A three-helix minibinder for an Ostreococcus tauri L-PSP protein

A lone tryptophan sits at one edge of the binding site on this target, the endoribonuclease L-PSP/chorismate mutase-like protein of Ostreococcus tauri. Beside it runs a helix with an isoleucine and alanines exposed among charged side chains. Nothing here is measured: the structures are computed, and each effect on binding is a judgment drawn from how a structure predictor rates the interface.

Target sequence: MSTRAIERDGVDDPRMSQIVKHNGIAYFSGQVGASSDNVREQTIETLAKCDALLKRAGTDRSHLLTCMVWLKDIKDAPEFNEVYNAWIDKENKPTRACVQAELARPTLLVEVQFTAAIPE

Starting binder, 68 residues: NLMTRDEMKEELVKRAKEMAPDGEPSEDVEEDIDALADLWDDLKKAGMDQAEFLRIALMILRNLIDNQ

In silico complex, binder last:
Amino acid sequence: MSTRAIERDGVDDPRMSQIVKHNGIAYFSGQVGASSDNVREQTIETLAKCDALLKRAGTDRSHLLTCMVWLKDIKDAPEFNEVYNAWIDKENKPTRACVQAELARPTLLVEVQFTAAIPE
Amino acid sequence: NLMTRDEMKEELVKRAKEMAPDGEPSEDVEEDIDALADLWDDLKKAGMDQAEFLRIALMILRNLIDNQ
Repeated sequence: MSTRAIERDGVDDPRMSQIVKHNGIAYFSGQVGASSDNVREQTIETLAKCDALLKRAGTDRSHLLTCMVWLKDIKDAPEFNEVYNAWIDKENKPTRACVQAELARPTLLVEVQFTAAIPE
Repeated sequence: NLMTRDEMKEELVKRAKEMAPDGEPSEDVEEDIDALADLWDDLKKAGMDQAEFLRIALMILRNLIDNQ
């Protein structure tokens, strides 16, 4: 397979791909967890969806490169981190930013976006 | 006794089949079940109550199935 080829997966939404692979790196759309109204449960759903995408891309948490976290309310960072810290590969932590932002829908409290290396 | 990752996956698959209109959850739902089972392994090590996790996981699955 040529490393210059761009592969796309999860293209049902007309505005985005869920996964884009290029030059040994997987790029993922930001994930949210809309099933619940609280930060802990939205984080659980969000990170489960991230894991599913990592696996679908042929990688895992040990290959994370970058992590962007958007919280509707930055005061929720400790509660988000309780789940995130249990989930993250402590030996292979990605880079991370965690910031406050208005999210695409008013009920969304958490959004997470990763990139990962694809193992050979 | 706390469920293993595989026992949790088996329980979530069973419950998803009960939720799905035709008794067969989609591939996307099955991928999410697998991820939830892995996450259970992480969260139980952090002291999360099994009944609480199961309630949350089932809520997530119901929403995913209802929105397919």

The binder's second helix lies against target Ile44, Ala48, Ala52 and Trp87, and its acidic residues pair with Lys55, Arg56 and Arg61. Its third helix covers target Glu41, Ile44 and Glu45 and reaches the loop at Ser35 and Ser36. All substitutions are in the binder. Each mutant is built on and compared with the template, the best design so far.

1. L36K/D42N/R55E is predicted to be very harmful, and the complex has no reliable model. In the template, second-helix Leu36 rests on target Ala48 and Asp42 pairs with target Arg61, while third-helix Arg55 pairs with target Glu41. The mutant puts a charge on a nonpolar contact, neutralizes one salt bridge and reverses the binder's half of another. Any of these could be responsible.

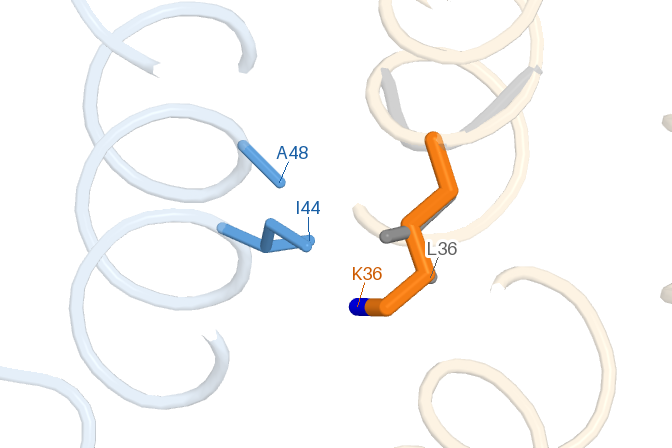
L36K overlaid on the template's pose near target Ile44 and Ala48, with the old side chain gray, the new one orange and target residues blue. The close-ups each come from a single predicted structure, whose polar contacts are dashed; the text goes by what most predictions agree on, which may be fewer bonds.

2. With D42S/M59R, predicted affinity is essentially unchanged. Binder Ser42 holds target Arg61 by a hydrogen bond instead of a salt bridge and gives up Trp87. In the third helix, Met59 lay against target Ser35, Ser36 and Glu41; Arg59 leaves Ser35 but hydrogen-bonds to Ser36 and pairs with Glu41. A loss and a gain may be cancelling. The template stays.

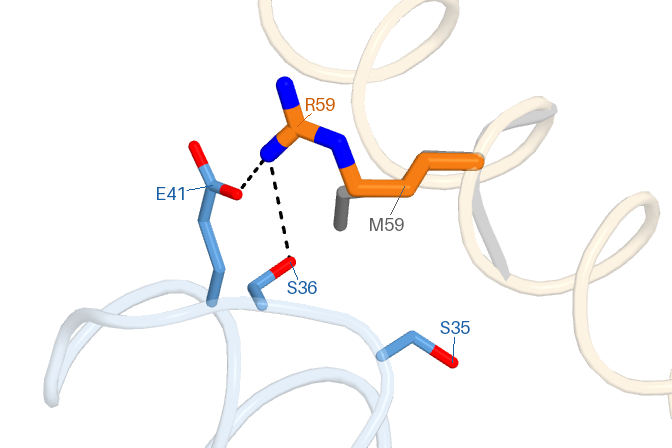
M59R beside target Ser35, Ser36 and Glu41.

3. E31D/I56N makes predicted affinity fall sharply. Shortening Glu31 in the second helix breaks its salt bridge with target Arg56, leaving Asp31 to graze Ala52. In the third helix, Asn56 keeps Ile56's contact with target Glu41 but loses Ile44, a poor partner for a polar amide. Binder Ala35 also comes off target Asp51 and Ala52, and Leu43 meets target Val83, suggesting that the binder has shifted.

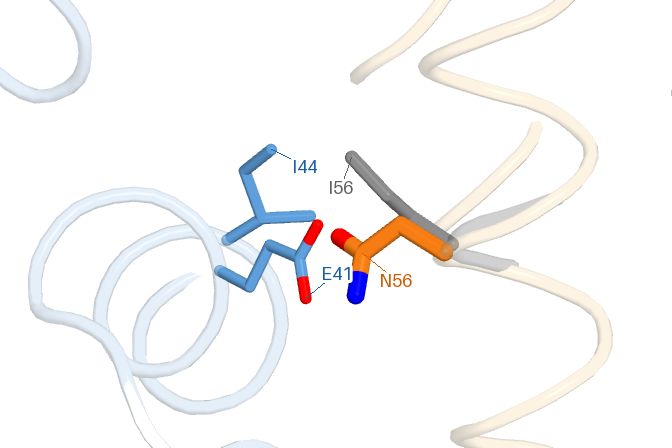
I56N with target Glu41 and Ile44.

4. D28R/R55K is predicted to be harmful. Asp28, early in the second helix, paired with target Arg56; Arg28 brings a like charge there instead. Binder Lys55 is still positive, yet makes no lasting contact where Arg55 bridged to target Glu41, perhaps because it lacks arginine's reach and broad hydrogen-bonding head.

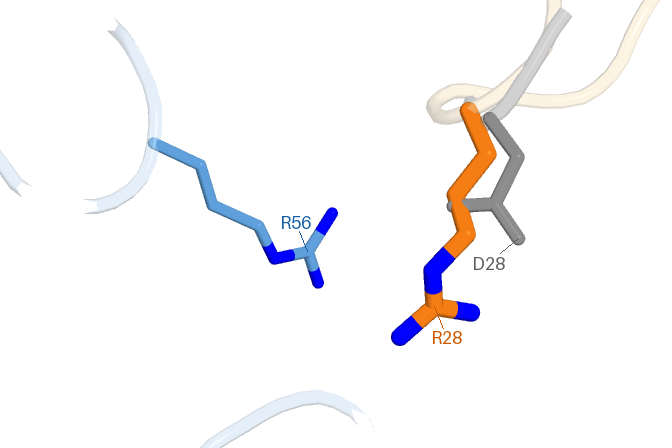
D28R next to target Arg56.

5. For E52W/I56V/M59I, all in the third helix, the fall in predicted affinity is large. Glu52 only brushed target Arg40, whereas Trp52 spreads over Arg40, Glu41 and Ile44 and hydrogen-bonds to Glu41. Val56 keeps Ile56's partners, but Ile59 retains only target Ser35. Binder Met48 moves from target Ile44 to Glu82 and Val83, and the bridge from binder Arg55 to target Glu41 disappears. The bulky indole may be displacing better interactions, though its effect is not isolated.

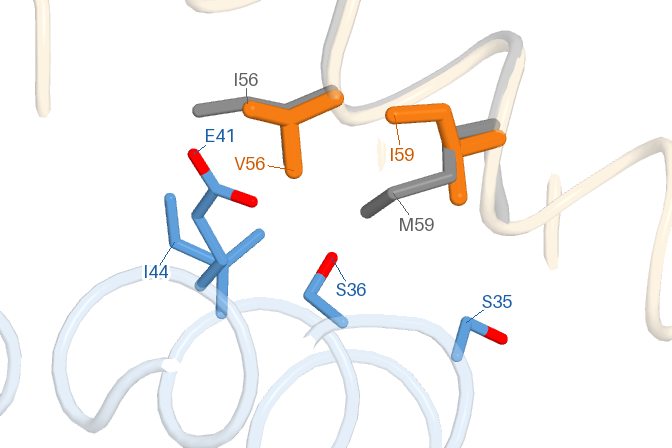
M59I and I56V with target Ser35, Ser36, Glu41 and Ile44.

6. R5D/L36R/D42N is predicted to do severe harm, leaving the binder's placement uncertain. Arg5, in the first helix, sat near the like charge of target Lys55, so an acid there looks reasonable. As in mutant 1, however, a cation replaces the leucine on target Ala48, and Asn42 cannot form a salt bridge with target Arg61. These shared changes are the likelier culprits.

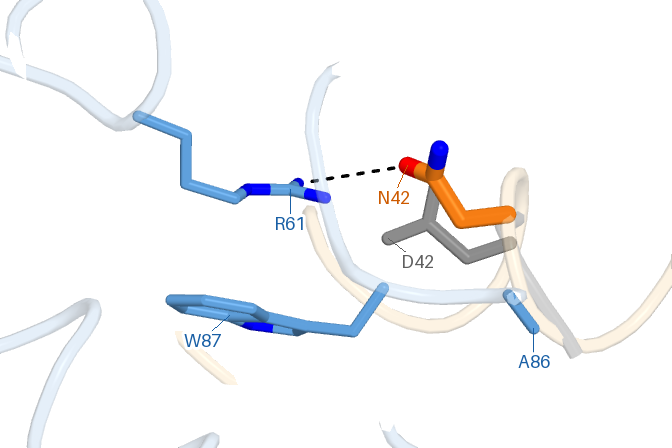
D42N near target Arg61, Ala86 and Trp87.

7. Predicted affinity falls steeply for L39Q/D42N/F53I, and no dependable docking emerges. Leu39, midway along the second helix, touched target Ile44, Ala48 and Trp87, a nonpolar patch ill suited to glutamine. Third-helix Phe53 only skimmed target Ile44 and may matter more to the binder's own core. D42N again removes a charge facing target Arg61, but always in company, so its share is unknown.

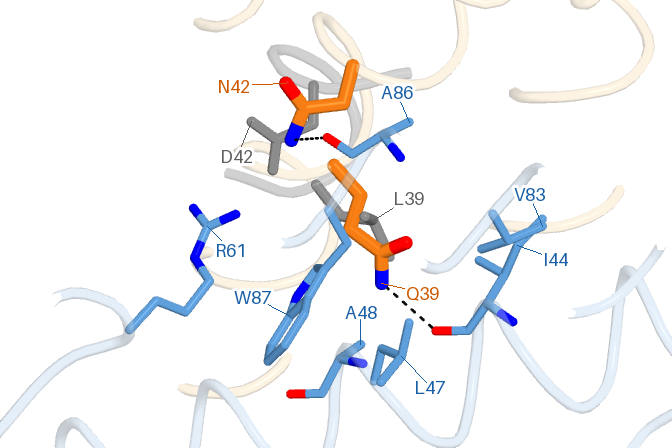
L39Q and D42N near target Ile44, Ala48, Arg61 and Trp87.

8. R5E/L39F/M48L lowers predicted affinity. Glu5 removes the like charge near target Lys55 without finding a partner. Phe39 keeps the leucine's contacts and adds target Leu47 and Val83. In the loop after the second helix, Leu48 only grazes target Arg40 and Ile44, where Met48 sat firmly on Ile44. Binder Asp38 gains a bridge to target Arg61, but Glu52 approaches the like charge of target Glu41. Possibly the ring wedges the surfaces out of register.

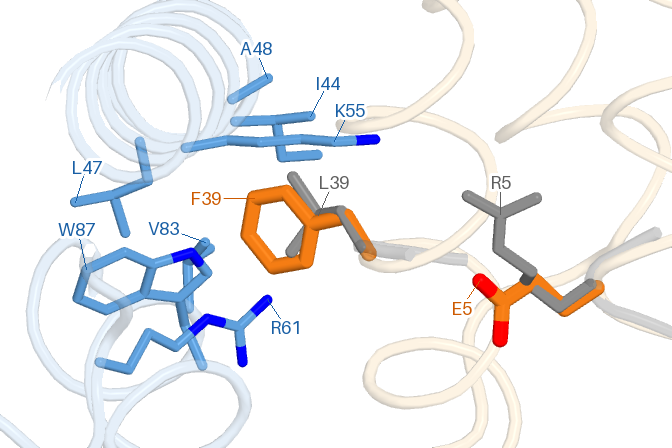
L39F and R5E with target residues including Ile44, Leu47, Ala48, Lys55, Val83 and Trp87.

9. E31S/L36R/F53V is predicted to be strongly harmful, with no trustworthy bound structure. Serine lacks the charge with which Glu31 held target Arg56, and valine removes much of Phe53's bulk. A cation once more replaces Leu36 over target Ala48, this time with binder Asp42 intact, which strengthens the suspicion that position 36 should stay nonpolar.

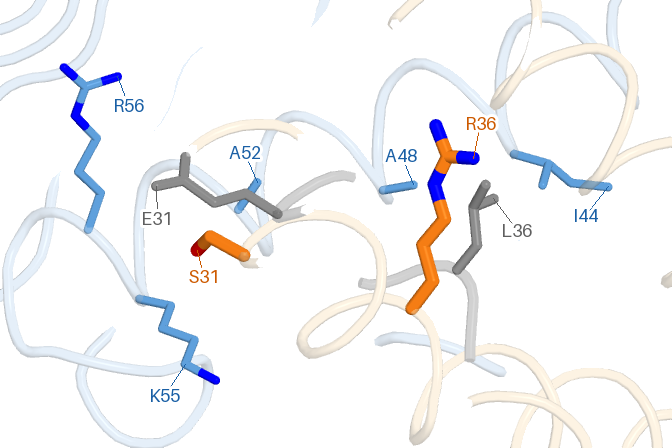
L36R and E31S near target Ile44, Ala48, Ala52, Lys55 and Arg56.

10. Predicted affinity falls with E31K/D32Y. Lys31 trades the salt bridge with target Arg56 for glancing contact with Ala52 and Arg56. Next door in the second helix, Tyr32 lies against target Lys49, which Asp32 hardly reached. That added contact seems not to repay the lost charge pair.

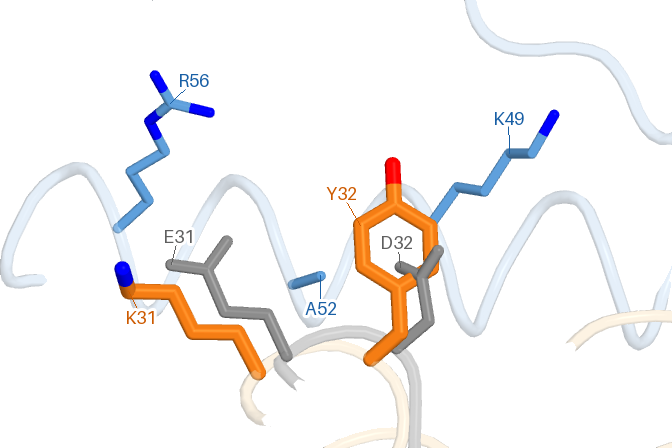
E31K and D32Y with target Lys49, Ala52 and Arg56.

11. D34A/L43Y/R55E brings a large fall in predicted affinity, and the model cannot settle on a binding mode. Ala34 removes a second-helix salt bridge with target Lys55, and Glu55 again sets an acid opposite target Glu41. Tyrosine may also be too large where Leu43, late in the second helix, rested on target Ile44.

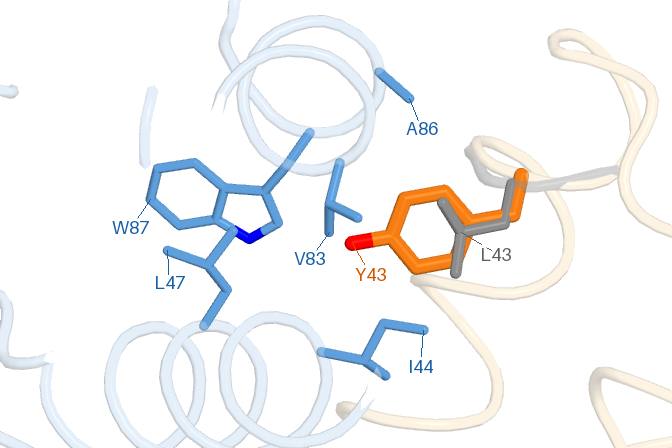
L43Y near target Ile44, Leu47, Val83, Ala86 and Trp87.

12. E30K/D32R/L39V, all in the second helix, is predicted to be helpful. Position 30 has no lasting target contact before or after. Arg32 lies along target Ala48 and Lys49, presumably through its aliphatic stem, where Asp32 made only marginal contact. Val39 keeps target Ala48 but releases Ile44 and Trp87; the smaller side chain may let the helix seat better. Binder Arg5 leaves target Lys55, and Met59 loses target Glu41. The credit cannot be divided, and all three substitutions pass into the new template.

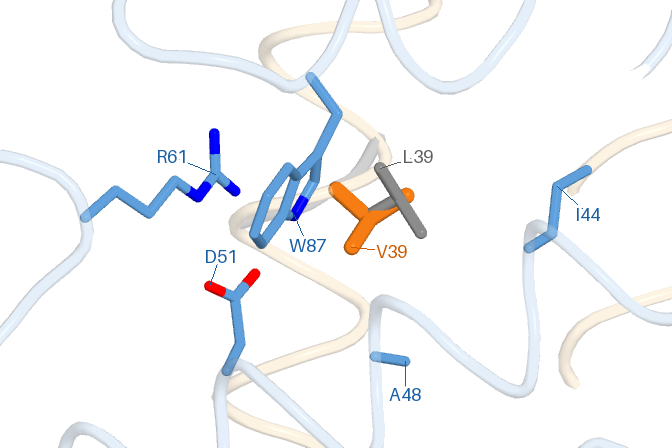
L39V with target Ile44, Ala48, Asp51, Arg61 and Trp87.

13. On this template, R32D/R55T/M59H is predicted to be harmful. Back as aspartate, position 32 loses its hold on target Ala48 and Lys49, and Thr55, short and neutral, abandons target Glu41. His59 hydrogen-bonds to target Ser36 but gives up Met59's contact with Ser35. Binder Arg5 also returns toward target Lys55. The losses at 32 and 55 probably outweigh the new bond.

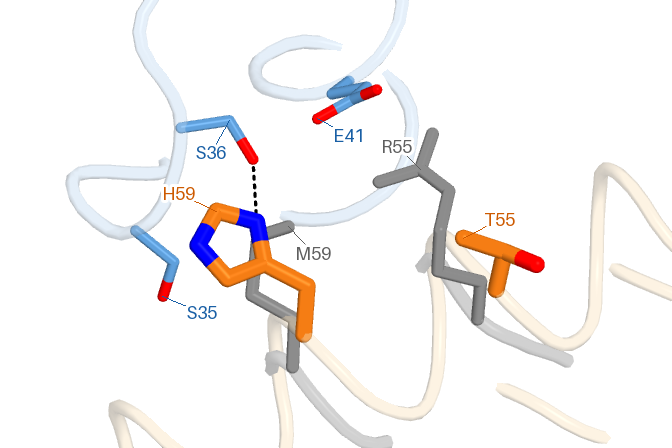
M59H and R55T with target Ser35, Ser36 and Glu41.

14. L43E/I56N sends predicted affinity far down and yields no credible docked model. Binder Leu43 and Ile56 close on target Ile44 from the second and third helices. Making both polar probably strips that side chain of its hydrophobic cover, in keeping with the contact Asn56 lost in mutant 3.

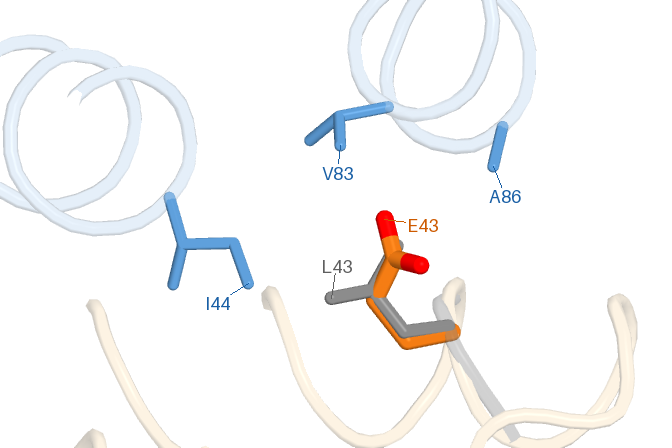
L43E overlaid on the template's pose near target Ile44, Val83 and Ala86.

15. With R32L/M59R, predicted affinity rises. Leu32 keeps the contacts with target Ala48 and Lys49 without placing a positive charge beside the lysine. Arg59 stays on target Ser35, hydrogen-bonds to Ser36 and forms a salt bridge with Glu41, which the template's Met59 no longer reached. M59R also appeared in the harmless mutant 2, so its own contribution remains uncertain. Both substitutions join the template.

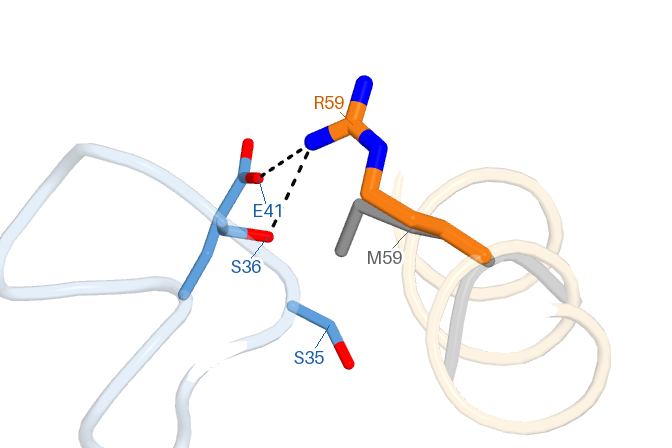
M59R with target Ser35, Ser36 and Glu41.

16. V39L/D42V/I60T is predicted to be harmful. Leu39 regains target Ile44 and Trp87, but binder Ala35 lifts off target Ala48, consistent with a larger residue at 39 propping the helix away. Val42 exchanges the salt bridge with target Arg61 and the contact with Trp87 for a contact with Ala86. In the third helix, Thr60 meets target Glu45 as Ile60 did. The lost bridge could equally explain the result.

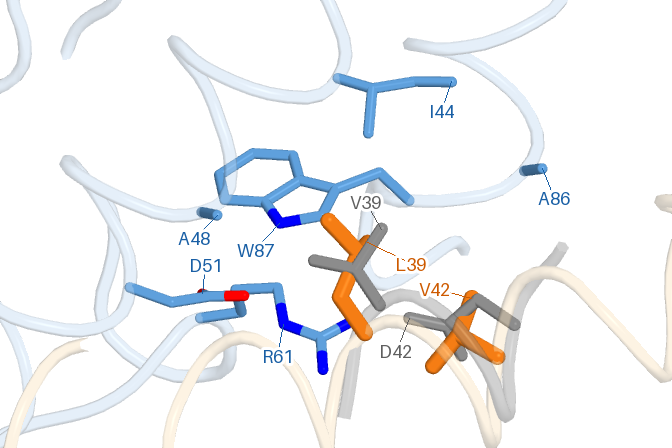
V39L and D42V with target Ile44, Ala48, Asp51, Arg61, Ala86 and Trp87.

The best design is mutant 15, which differs from the start by E30K/D32L/L39V/M59R. Its predicted affinity is much higher, and its interface is modelled with confidence.

Final binder: NLMTRDEMKEELVKRAKEMAPDGEPSEDVKELIDALADVWDDLKKAGMDQAEFLRIALRILRNLIDNQ

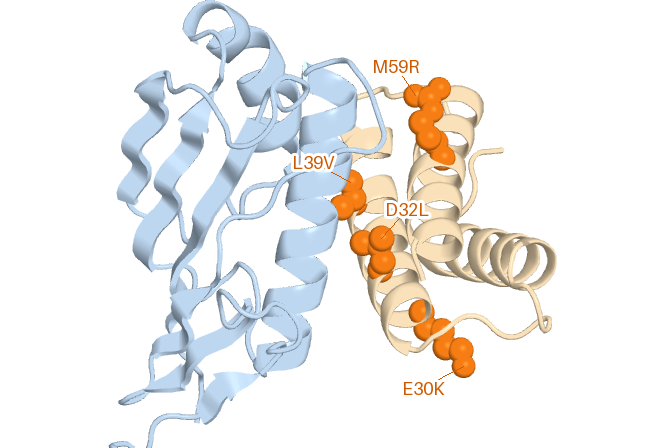
The final complex, with the target pale blue, the binder pale orange and side chains that differ from the start as orange spheres.

The predictions favor a snug nonpolar center, although no substitution was tested alone. Binder Leu43, Met48 and Ile56 cover target Ile44, while Leu32, Ala35, Leu36 and Val39 surround target Ala48. Position 32 seems to want an aliphatic stretch long enough to lie on target Lys49, and position 39 a compact hydrophobe.

Around that center, the predictions favor matched charges. Binder Asp28 and Glu31 face target Arg56, Asp34 faces Lys55, and Asp42 faces Arg61 while touching Trp87; serine at 42 is tolerated alongside M59R. In the third helix, Arg55 and Arg59 converge on target Glu41, Glu52 pairs with target Arg40, and Arg59 and Asn63 hydrogen-bond to the target's serine loop.

The modelled results argue against polar or charged residues at binder positions 36, 39, 43 and 56, against shortening or reversing the acids that face target Arg56, and against replacing binder Arg55, even with lysine. Aromatic additions at 32, 39 and 52 make more contact, yet each comes in a mutant with lower predicted affinity.